Side chain swaps in a minibinder against ribosomal protein bS16

The target was small ribosomal subunit protein bS16 from Wigglesworthia glossinidia brevipalpis.

Target sequence: MVIIRLSRKGSKNKPFYQIVASDNRKPRDGKFIEKLGFFNPISIEKSKKIFIKTDRINLWMSKGAKLSDRVKNLLHKYKK

Starting binder sequence: SLLEEARNILEEVREAARRRDKKALRELEDKFFRHHRRVKRADISPEIRQEIYNIGIDIGEEIYGVL

Structure prediction before any mutation:
């Protein structure tokens, strides 16, 4: 099962996340199938907090991929 | 073209990141997001759009690796 989740990329004091499609059956090695965007929680402007490949996310979801709770909340909050 | 503009922004971002020039990176962040809004509205092939989006991910990683 493919899950769309956050992957931390930033340093210890600089939170920065990639949004990735990953195979839930291969946990714990940090590998992912596709980079789908990024999320910068400390950005000043709301329009600069998130960048997404919308077409690719929609395609993955049409194939049965699930969103992690964090990604679900992000898209609800920032993708409008 | 929108694709060549994306490549140029990435090049400028990489150079500014090498210098750790935060002021330049803030300006390039603005330029990047303005370009992204144009890409979202553009009538371009899915293949070109995906190539531009992949460049955009690289741009963000470079900018936010410094800022």
């Amino acid at each position: 099962m493919v899950i769309i989740r956050l992957s931390r990329k930033g340093s210890k004091n600089k939170p920065f996340y990639q949004i990735v499609a990953s195979d839930n059956r291969k946990p714990r090695d940090g590998k992912f199938i596709e980079k789908l965007g990024f999320f910068n929680p400390i950005s000043i402007e709301k329009s600069k907090k998130i960048f997404i490949k919308t077409d690719r996310i929609n395609l993955w979801m049409s194939k049965g991929a699930k969103l992690s709770d964090r990604v679900k909340n992000l898209l609800h909050k920032y993708k409008k | 073209s929108l694709l060549e503009e994306a490549r140029n922004i990435l090049e400028e971002v990489r150079e500014a990141a090498r210098r750790r020039d935060k002021k330049a990176l803030r300006e390039l962040e603005d330029k990047f997001f303005r370009h992204h809004r144009r890409v979202k509205r553009a009538d371009i092939s899915p293949e070109i759009r995906q190539e531009i989006y992949n460049i955009g991910i690289d741009i963000g990683e470079e900018i936010y690796g410094v800022l």

All structures and changes in binding described here were computed predictions, and none was checked by experiment.

The first mutant swapped histidine 36 to isoleucine in the binder's second helix, and its predicted binding was on par with that of the starting design. His36 had rested against the target's Phe51, and Ile36 did the same. A more hydrophobic side chain apparently added little to that contact, so the starting design remained the template, meaning the best design so far and the base for the next swap.

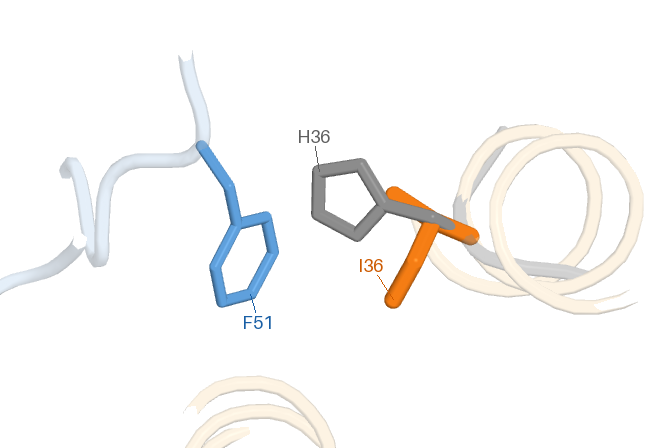
Histidine 36 to isoleucine beside target Phe51, with the old side chain in gray, the new one in orange and the target in blue. These views use one predicted model apiece and draw its polar contacts as dashes; some don't hold up in repeat predictions, and the text doesn't count them.

Swapping tyrosine 53 to glutamate in the binder's third helix was predicted to favor binding. Both side chains lay against the target's Phe51 and Lys53, while elsewhere the binder's Gln50 slipped away from target Arg56. Those contacts did not explain the gain. A negative charge may have suited the neighborhood of the lysine, although no salt bridge appeared. This mutant became the template.

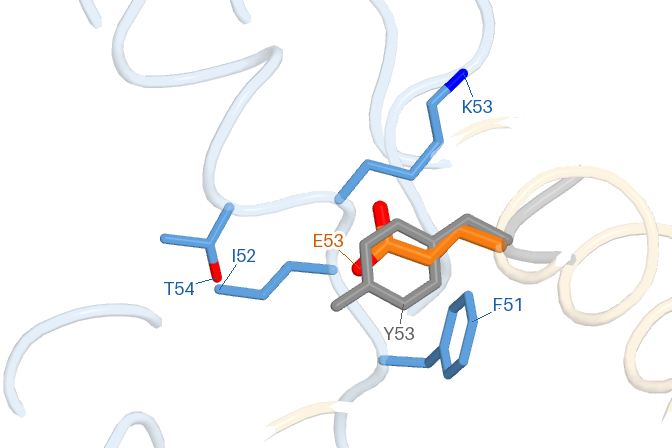
Tyrosine 53 to glutamate, with target Phe51, Ile52, Lys53 and Thr54.

When isoleucine 57 to phenylalanine was introduced into the template's third helix, predicted binding declined. Ile57 had nestled among the target's Lys35, Leu36, Gly37, Phe51 and Lys53. The ring gave up Leu36 and Gly37 for Phe38, and the binder shifted on the target. Its Glu29 and Asp30 left target Lys48 for salt bridges with Lys49, and its Phe32 came off target Phe38. The ring was probably too bulky for the original seating, and Ile57 stayed.

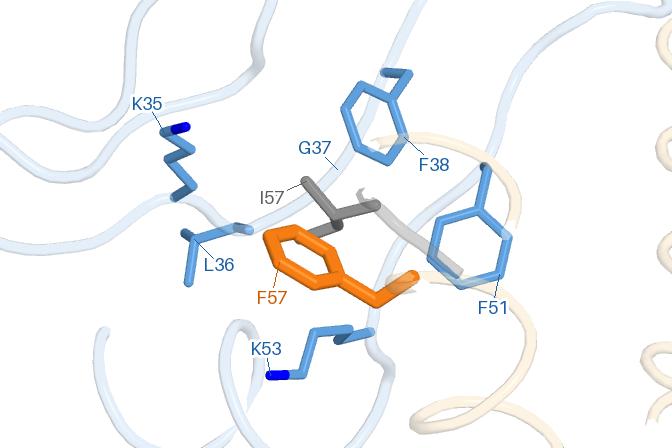
Isoleucine 57 to phenylalanine, with target Lys35 through Phe38, Phe51 and Lys53.

The next mutant changed phenylalanine 33 to isoleucine in the second helix, and its computed binding was far weaker than the template's. Phe33 had pressed against the target's Phe38 and Lys48, but with isoleucine the binder could not be placed reliably on the target. A flat ring can pack against both another ring and a lysine's carbon chain, and the shorter, branched side chain presumably could not cover that span. The swap was dropped.

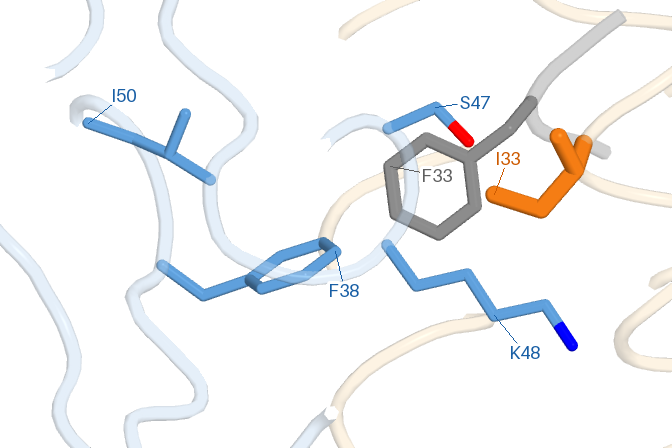
Phenylalanine 33 to isoleucine, with target Phe38, Ser47, Lys48 and Ile50.

Changing glutamate 61 to aspartate in the third helix disfavored binding in the prediction. Asp61 kept both the hydrogen bond to target Gln18 and the salt bridge to target Lys35. Elsewhere, though, binder Glu29 lost touch with target Lys48, and binder Ile57 with target Leu36. Aspartate is one carbon shorter, so reaching the same partners may have pulled the binder out of its best fit. The template kept Glu61.

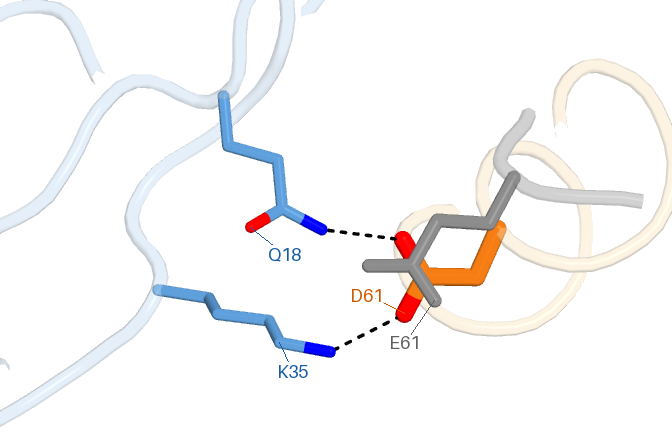
Glutamate 61 to aspartate, with target Gln18 and Lys35.

With glycine 56 to isoleucine placed in the template's third helix, modelled binding fell sharply. Gly56 had only grazed the target's Phe38 and Phe51, and the mutant gave no trustworthy bound structure. Glycine is usually a poor helix residue, but here its lack of a side chain may have left room for the target's rings. Gly56 was retained.

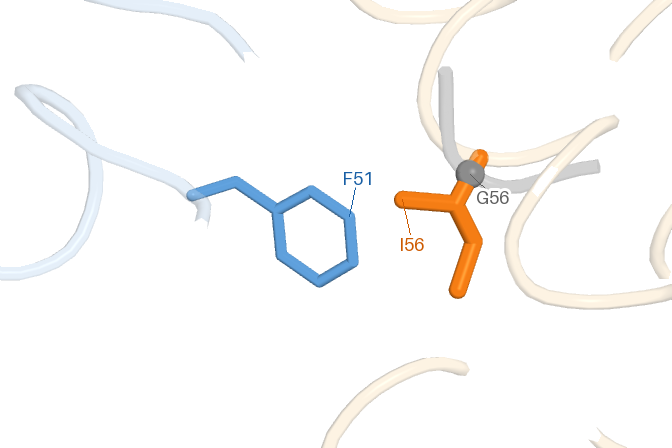
Glycine 56 to isoleucine, with target Phe51.

For the isoleucine 57 to leucine mutant, predicted binding was weaker than the template's. Leu57 still touched the target's Lys35 and Phe51 and picked up Phe38, but lost Leu36, Gly37 and Lys53. The binder's Asp30 also traded its salt bridge with target Lys48 for one with Lys49. Leucine and isoleucine are the same size, so shape seemed to matter: like phenylalanine, leucine missed the surface at Leu36 and Gly37. The template was unchanged.

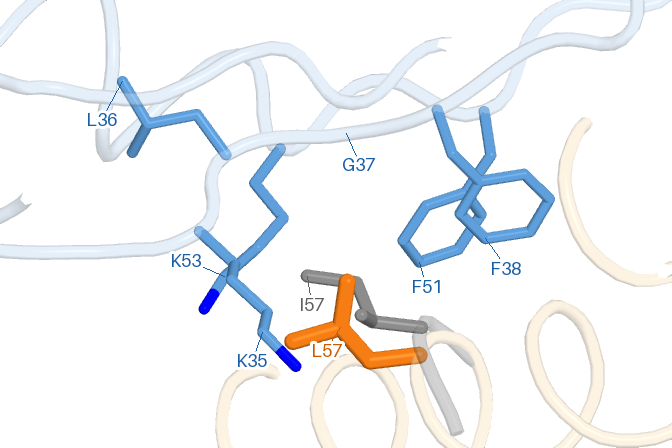
Isoleucine 57 to leucine, with target Lys35 through Phe38, Phe51 and Lys53.

Swapping leucine 67 to tyrosine at the binder's C-terminal tip was computed to disfavor binding. Leu67 had made a backbone hydrogen bond with target Lys14, whereas Tyr67 found no lasting contact, and binder Ile57 lost its hold on target Leu36. A side chain can influence a backbone bond by changing how the chain end lies, which may have happened here. Leu67 stayed.

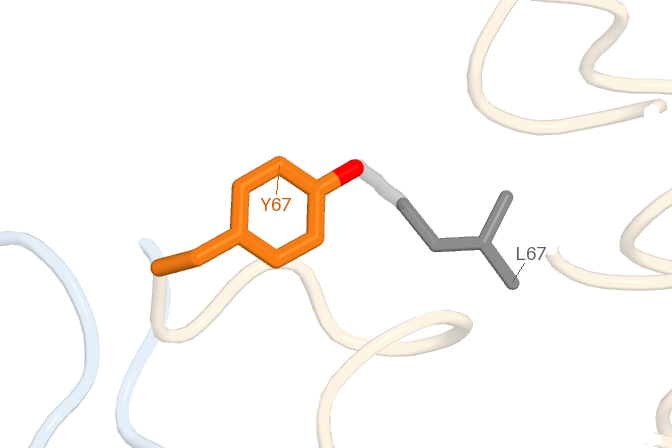
Leucine 67 to tyrosine, with the old binder overlaid on the new pose and no target residue near enough to draw.

When phenylalanine 33 to glutamine went into the template, expected binding dropped steeply. Where the ring had lain against target Phe38 and Lys48, there was now no dependable complex to inspect. A polar side chain had fared as badly as the hydrophobic isoleucine, suggesting that the position needed a broad aromatic face. This swap was also discarded.

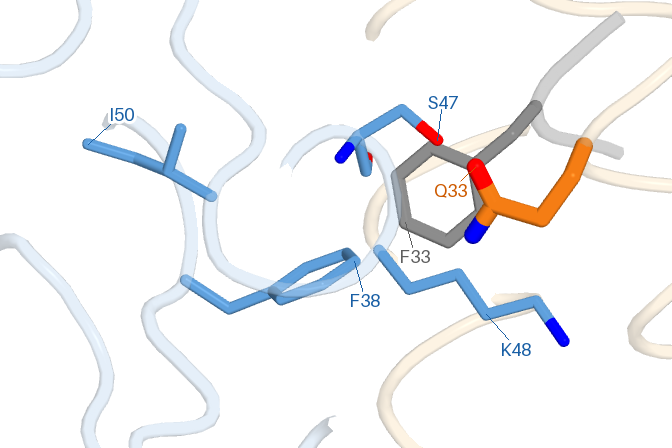
Phenylalanine 33 to glutamine, with target Phe38, Ser47, Lys48 and Ile50.

Another mutant took phenylalanine 33 to tryptophan, and its predicted binding was stronger than the template's. Trp33 kept the contacts with target Phe38 and Lys48 and also reached Phe51, while binder Glu61 gained packing against target Phe16. The larger ring plausibly helped by spanning Phe38 and Phe51. A close approach between like charges, binder Asp30 and target Glu45, also disappeared, but that had happened in several losing mutants too. Trp33 joined Glu53 in the template.

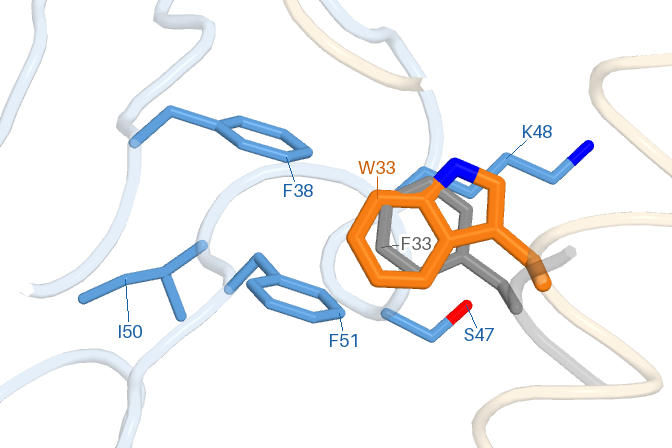
Phenylalanine 33 to tryptophan, with target Phe38, Ser47, Lys48, Ile50 and Phe51.

Changing phenylalanine 32 to threonine in the second helix strongly disfavored modelled binding. Phe32 had leaned on the target's Phe38 and Phe51, and Thr32 made no persistent contact at all. The small polar side chain was probably unable to reach those rings, and having tryptophan next door did not make up for it. The template kept Phe32.

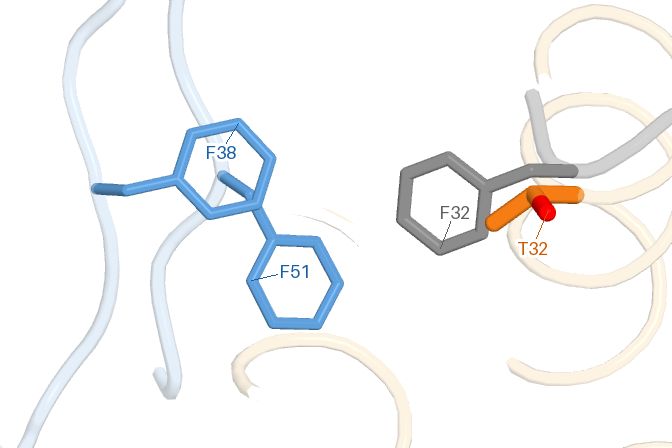
Phenylalanine 32 to threonine, with target Phe38 and Phe51.

When aspartate 58 to leucine was introduced into the third helix, predicted binding held steady. Asp58 had only brushed target Lys35, and Leu58 had no stable partner. Binder Trp33 picked up a contact with target Ile50, without evident benefit. Position 58 seemed too peripheral for a hydrophobic group to find anything to cover, and the swap was not carried forward.

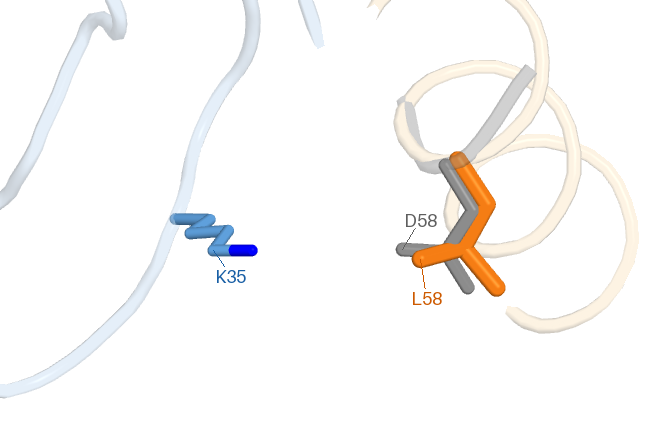
Aspartate 58 to leucine, with target Lys35.

In the histidine 36 to phenylalanine mutant, computed binding was about level with the template's. Phe36 sat against target Phe51, as histidine and isoleucine had. With such different side chains giving the same contact and a similar result, this looked like a tolerant edge of the hydrophobic patch. His36 stayed.

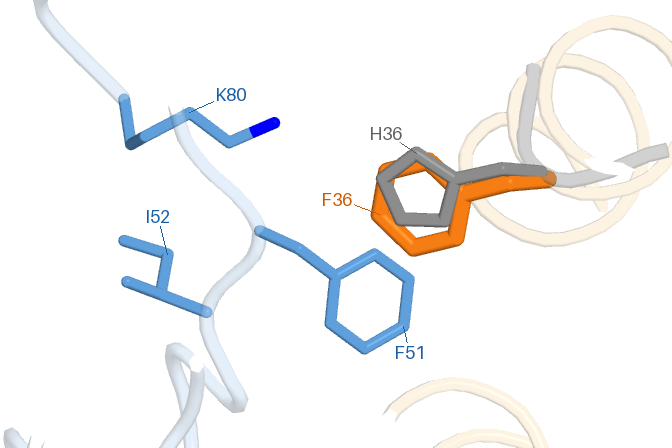
Histidine 36 to phenylalanine, with target Phe51, Ile52 and Lys80.

Swapping tryptophan 33 to tyrosine was predicted to work against binding. Tyr33 held on to target Phe38 and Lys48 but lost Phe51, and binder Glu61 came away from target Phe16. These were the very contacts that had arrived with tryptophan, which supported the idea that a single ring was workable here but the fused rings filled the site better. Trp33 remained in the template.

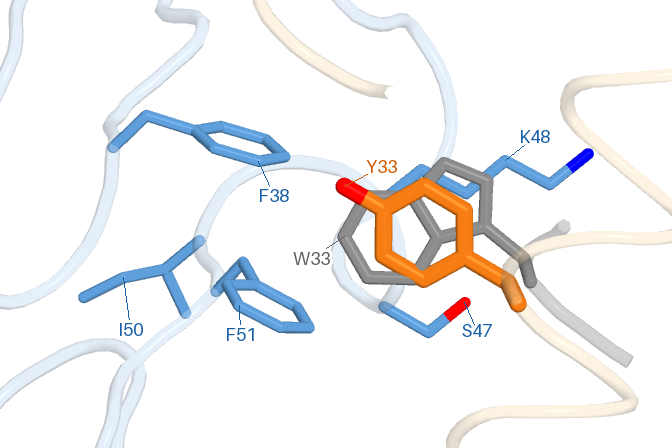
Tryptophan 33 to tyrosine, with target Phe38, Ser47, Lys48, Ile50 and Phe51.

With arginine 49 to lysine put into the third helix, expected binding stayed about the same. Arg49 had made only glancing contact with target Asp55, whereas Lys49 formed a salt bridge with it. Salt bridges near water often yield little, because both charges are already well solvated, and that may have applied here. The template kept Arg49.

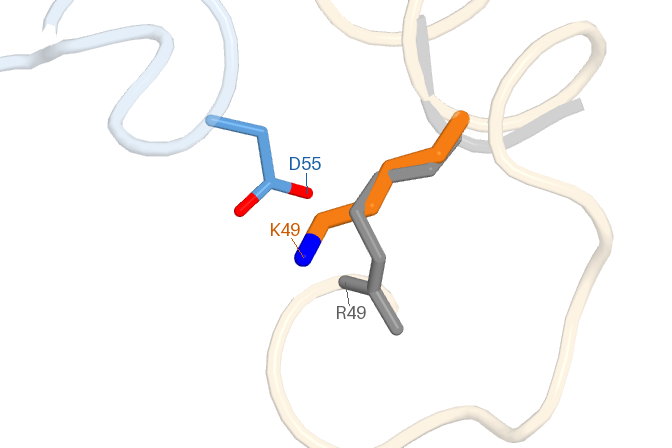
Arginine 49 to lysine, with target Asp55.

The following mutant swapped glutamine 50 to asparagine in the third helix, and its modelled binding was stronger than the template's. Gln50 had merely skimmed the target's Glu34, Lys53 and Arg56. Asn50 made a hydrogen bond to that lysine and settled against the arginine. The shorter side chain probably held its amide at a better distance, with less flexibility to lose on binding. Asn50 was carried forward alongside Trp33 and Glu53.

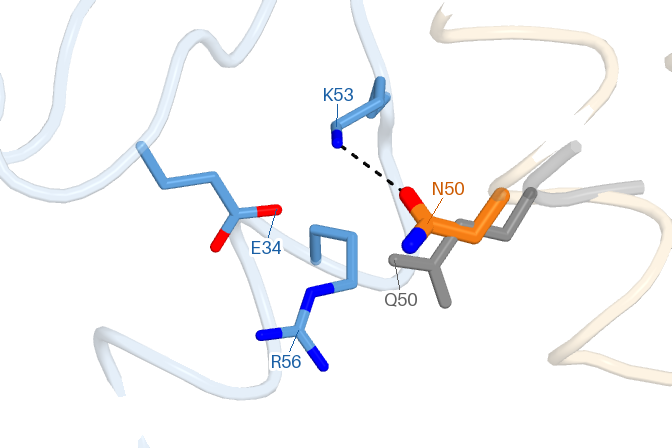
Glutamine 50 to asparagine, with target Glu34, Lys53 and Arg56.

Changing glutamate 53 to phenylalanine in the binder disfavored predicted binding. The ring touched target Phe51 and Lys53 just as the glutamate had, so the contacts again offered no explanation. Glutamate had now outdone both tyrosine and phenylalanine, which was consistent with a preference for negative charge near the target's lysine. Glu53 was kept.

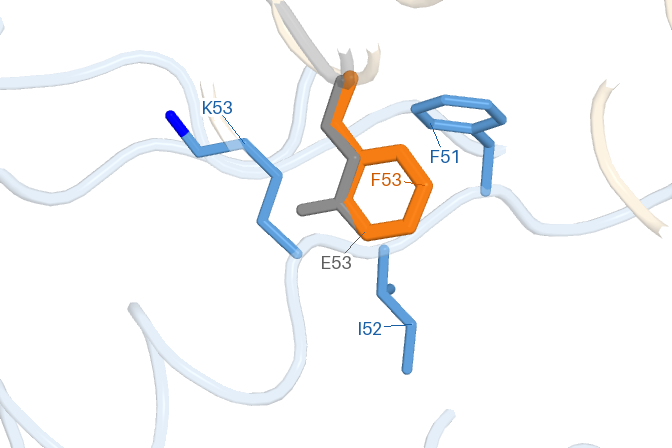
Glutamate 53 to phenylalanine, with target Phe51, Ile52 and Lys53.

When isoleucine 57 to lysine was introduced into the template, computed binding declined severely. No credible bound arrangement emerged to replace isoleucine's fit against target Lys35, Leu36, Gly37, Phe51 and Lys53. The swap would have put a positive charge in a snug site flanked by target lysines, likely adding repulsion to the loss of shape. Ile57 stayed.

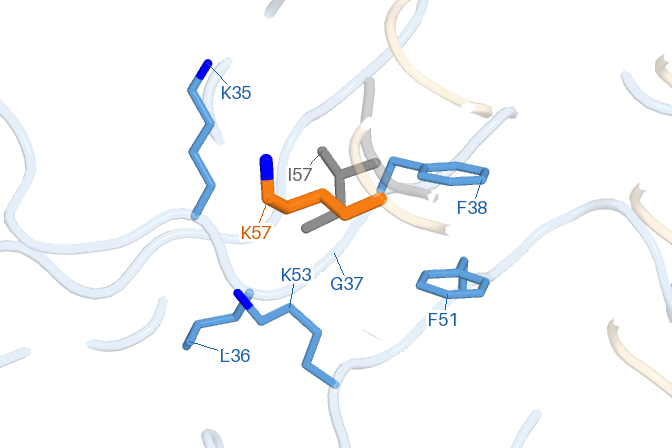
Isoleucine 57 to lysine, with target Lys35 through Phe38, Phe51 and Lys53.

Glycine 56 to isoleucine was then tried on the template that carried Trp33 and Asn50, and predicted binding was again far weaker. This time there was a structure to read. Where glycine had hardly met target Phe38 and Phe51, Ile56 packed against Phe51, but the binder's Phe32 and Trp33 both lost that ring, and its Asn50 lost target Arg56. Binder Lys22 also came close to the like charge of target Lys14, and a new salt bridge from binder Asp58 to target Lys35 did not compensate. The added bulk appeared to act as a wedge, and the swap was rejected.

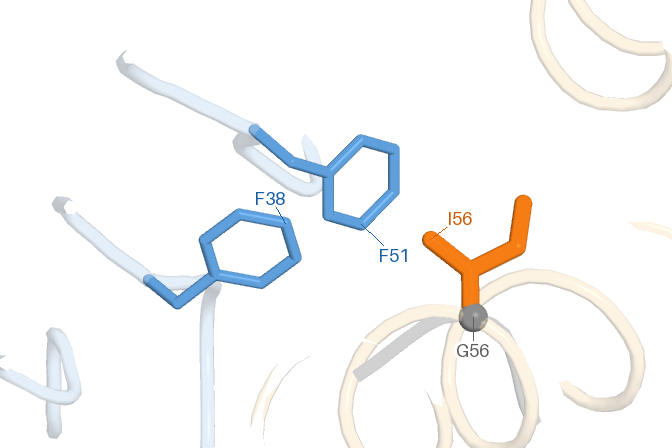
Glycine 56 to isoleucine, with target Phe38 and Phe51.

The best design overall combined phenylalanine 33 to tryptophan, glutamine 50 to asparagine and tyrosine 53 to glutamate. It was predicted to bind far better than the starting design, and its interface was modelled with confidence.

Final binder sequence: SLLEEARNILEEVREAARRRDKKALRELEDKFWRHHRRVKRADISPEIRNEIENIGIDIGEEIYGVL

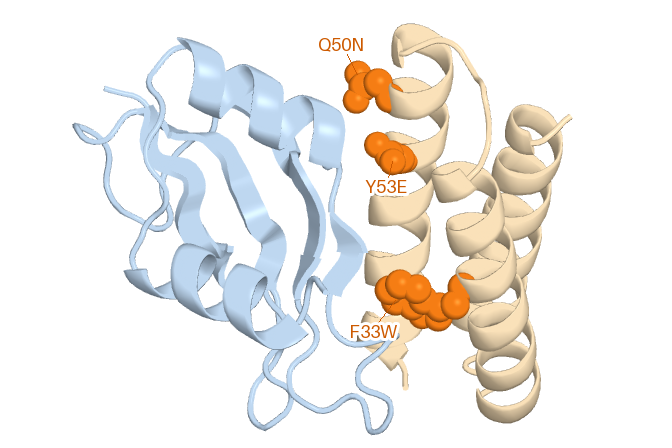
The whole final complex, with the target in pale blue, the binder in pale orange and the side chains that differ from the start as orange spheres.

Taken together, the predictions favored a binder that covered the target's Phe38 and Phe51 with aromatic rings, using phenylalanine at position 32 and tryptophan at 33. On the third helix they favored glycine at 56, apparently to leave room for that packing, and isoleucine at 57 to fit against target Leu36 and Gly37.

Around that core, they favored polar and acidic side chains facing a lysine-rich surface. The binder's Asn50 and Glu53 sat by target Lys53, and its Glu61 reached target Gln18 and Lys35. Length mattered, with the shorter amide preferred at 50 and the longer acid at 61. Leu67 was preferred to tyrosine at the tip, where the backbone bonded to target Lys14. Binder Glu29 and Asp30 also met target Lys48, Asn54 met target Lys53, and Tyr64 lay on target Phe16, Phe38 and Asn40, but these were never varied. Binder positions 36, 49 and 58 tolerated the swaps tried without gaining from them.

The predictions argued most strongly against removing a ring at binder position 32 or 33, adding bulk at 56, or placing a positive charge at 57. They also disfavored, less severely, leucine or phenylalanine at 57 and an aromatic ring in place of the glutamate at 53.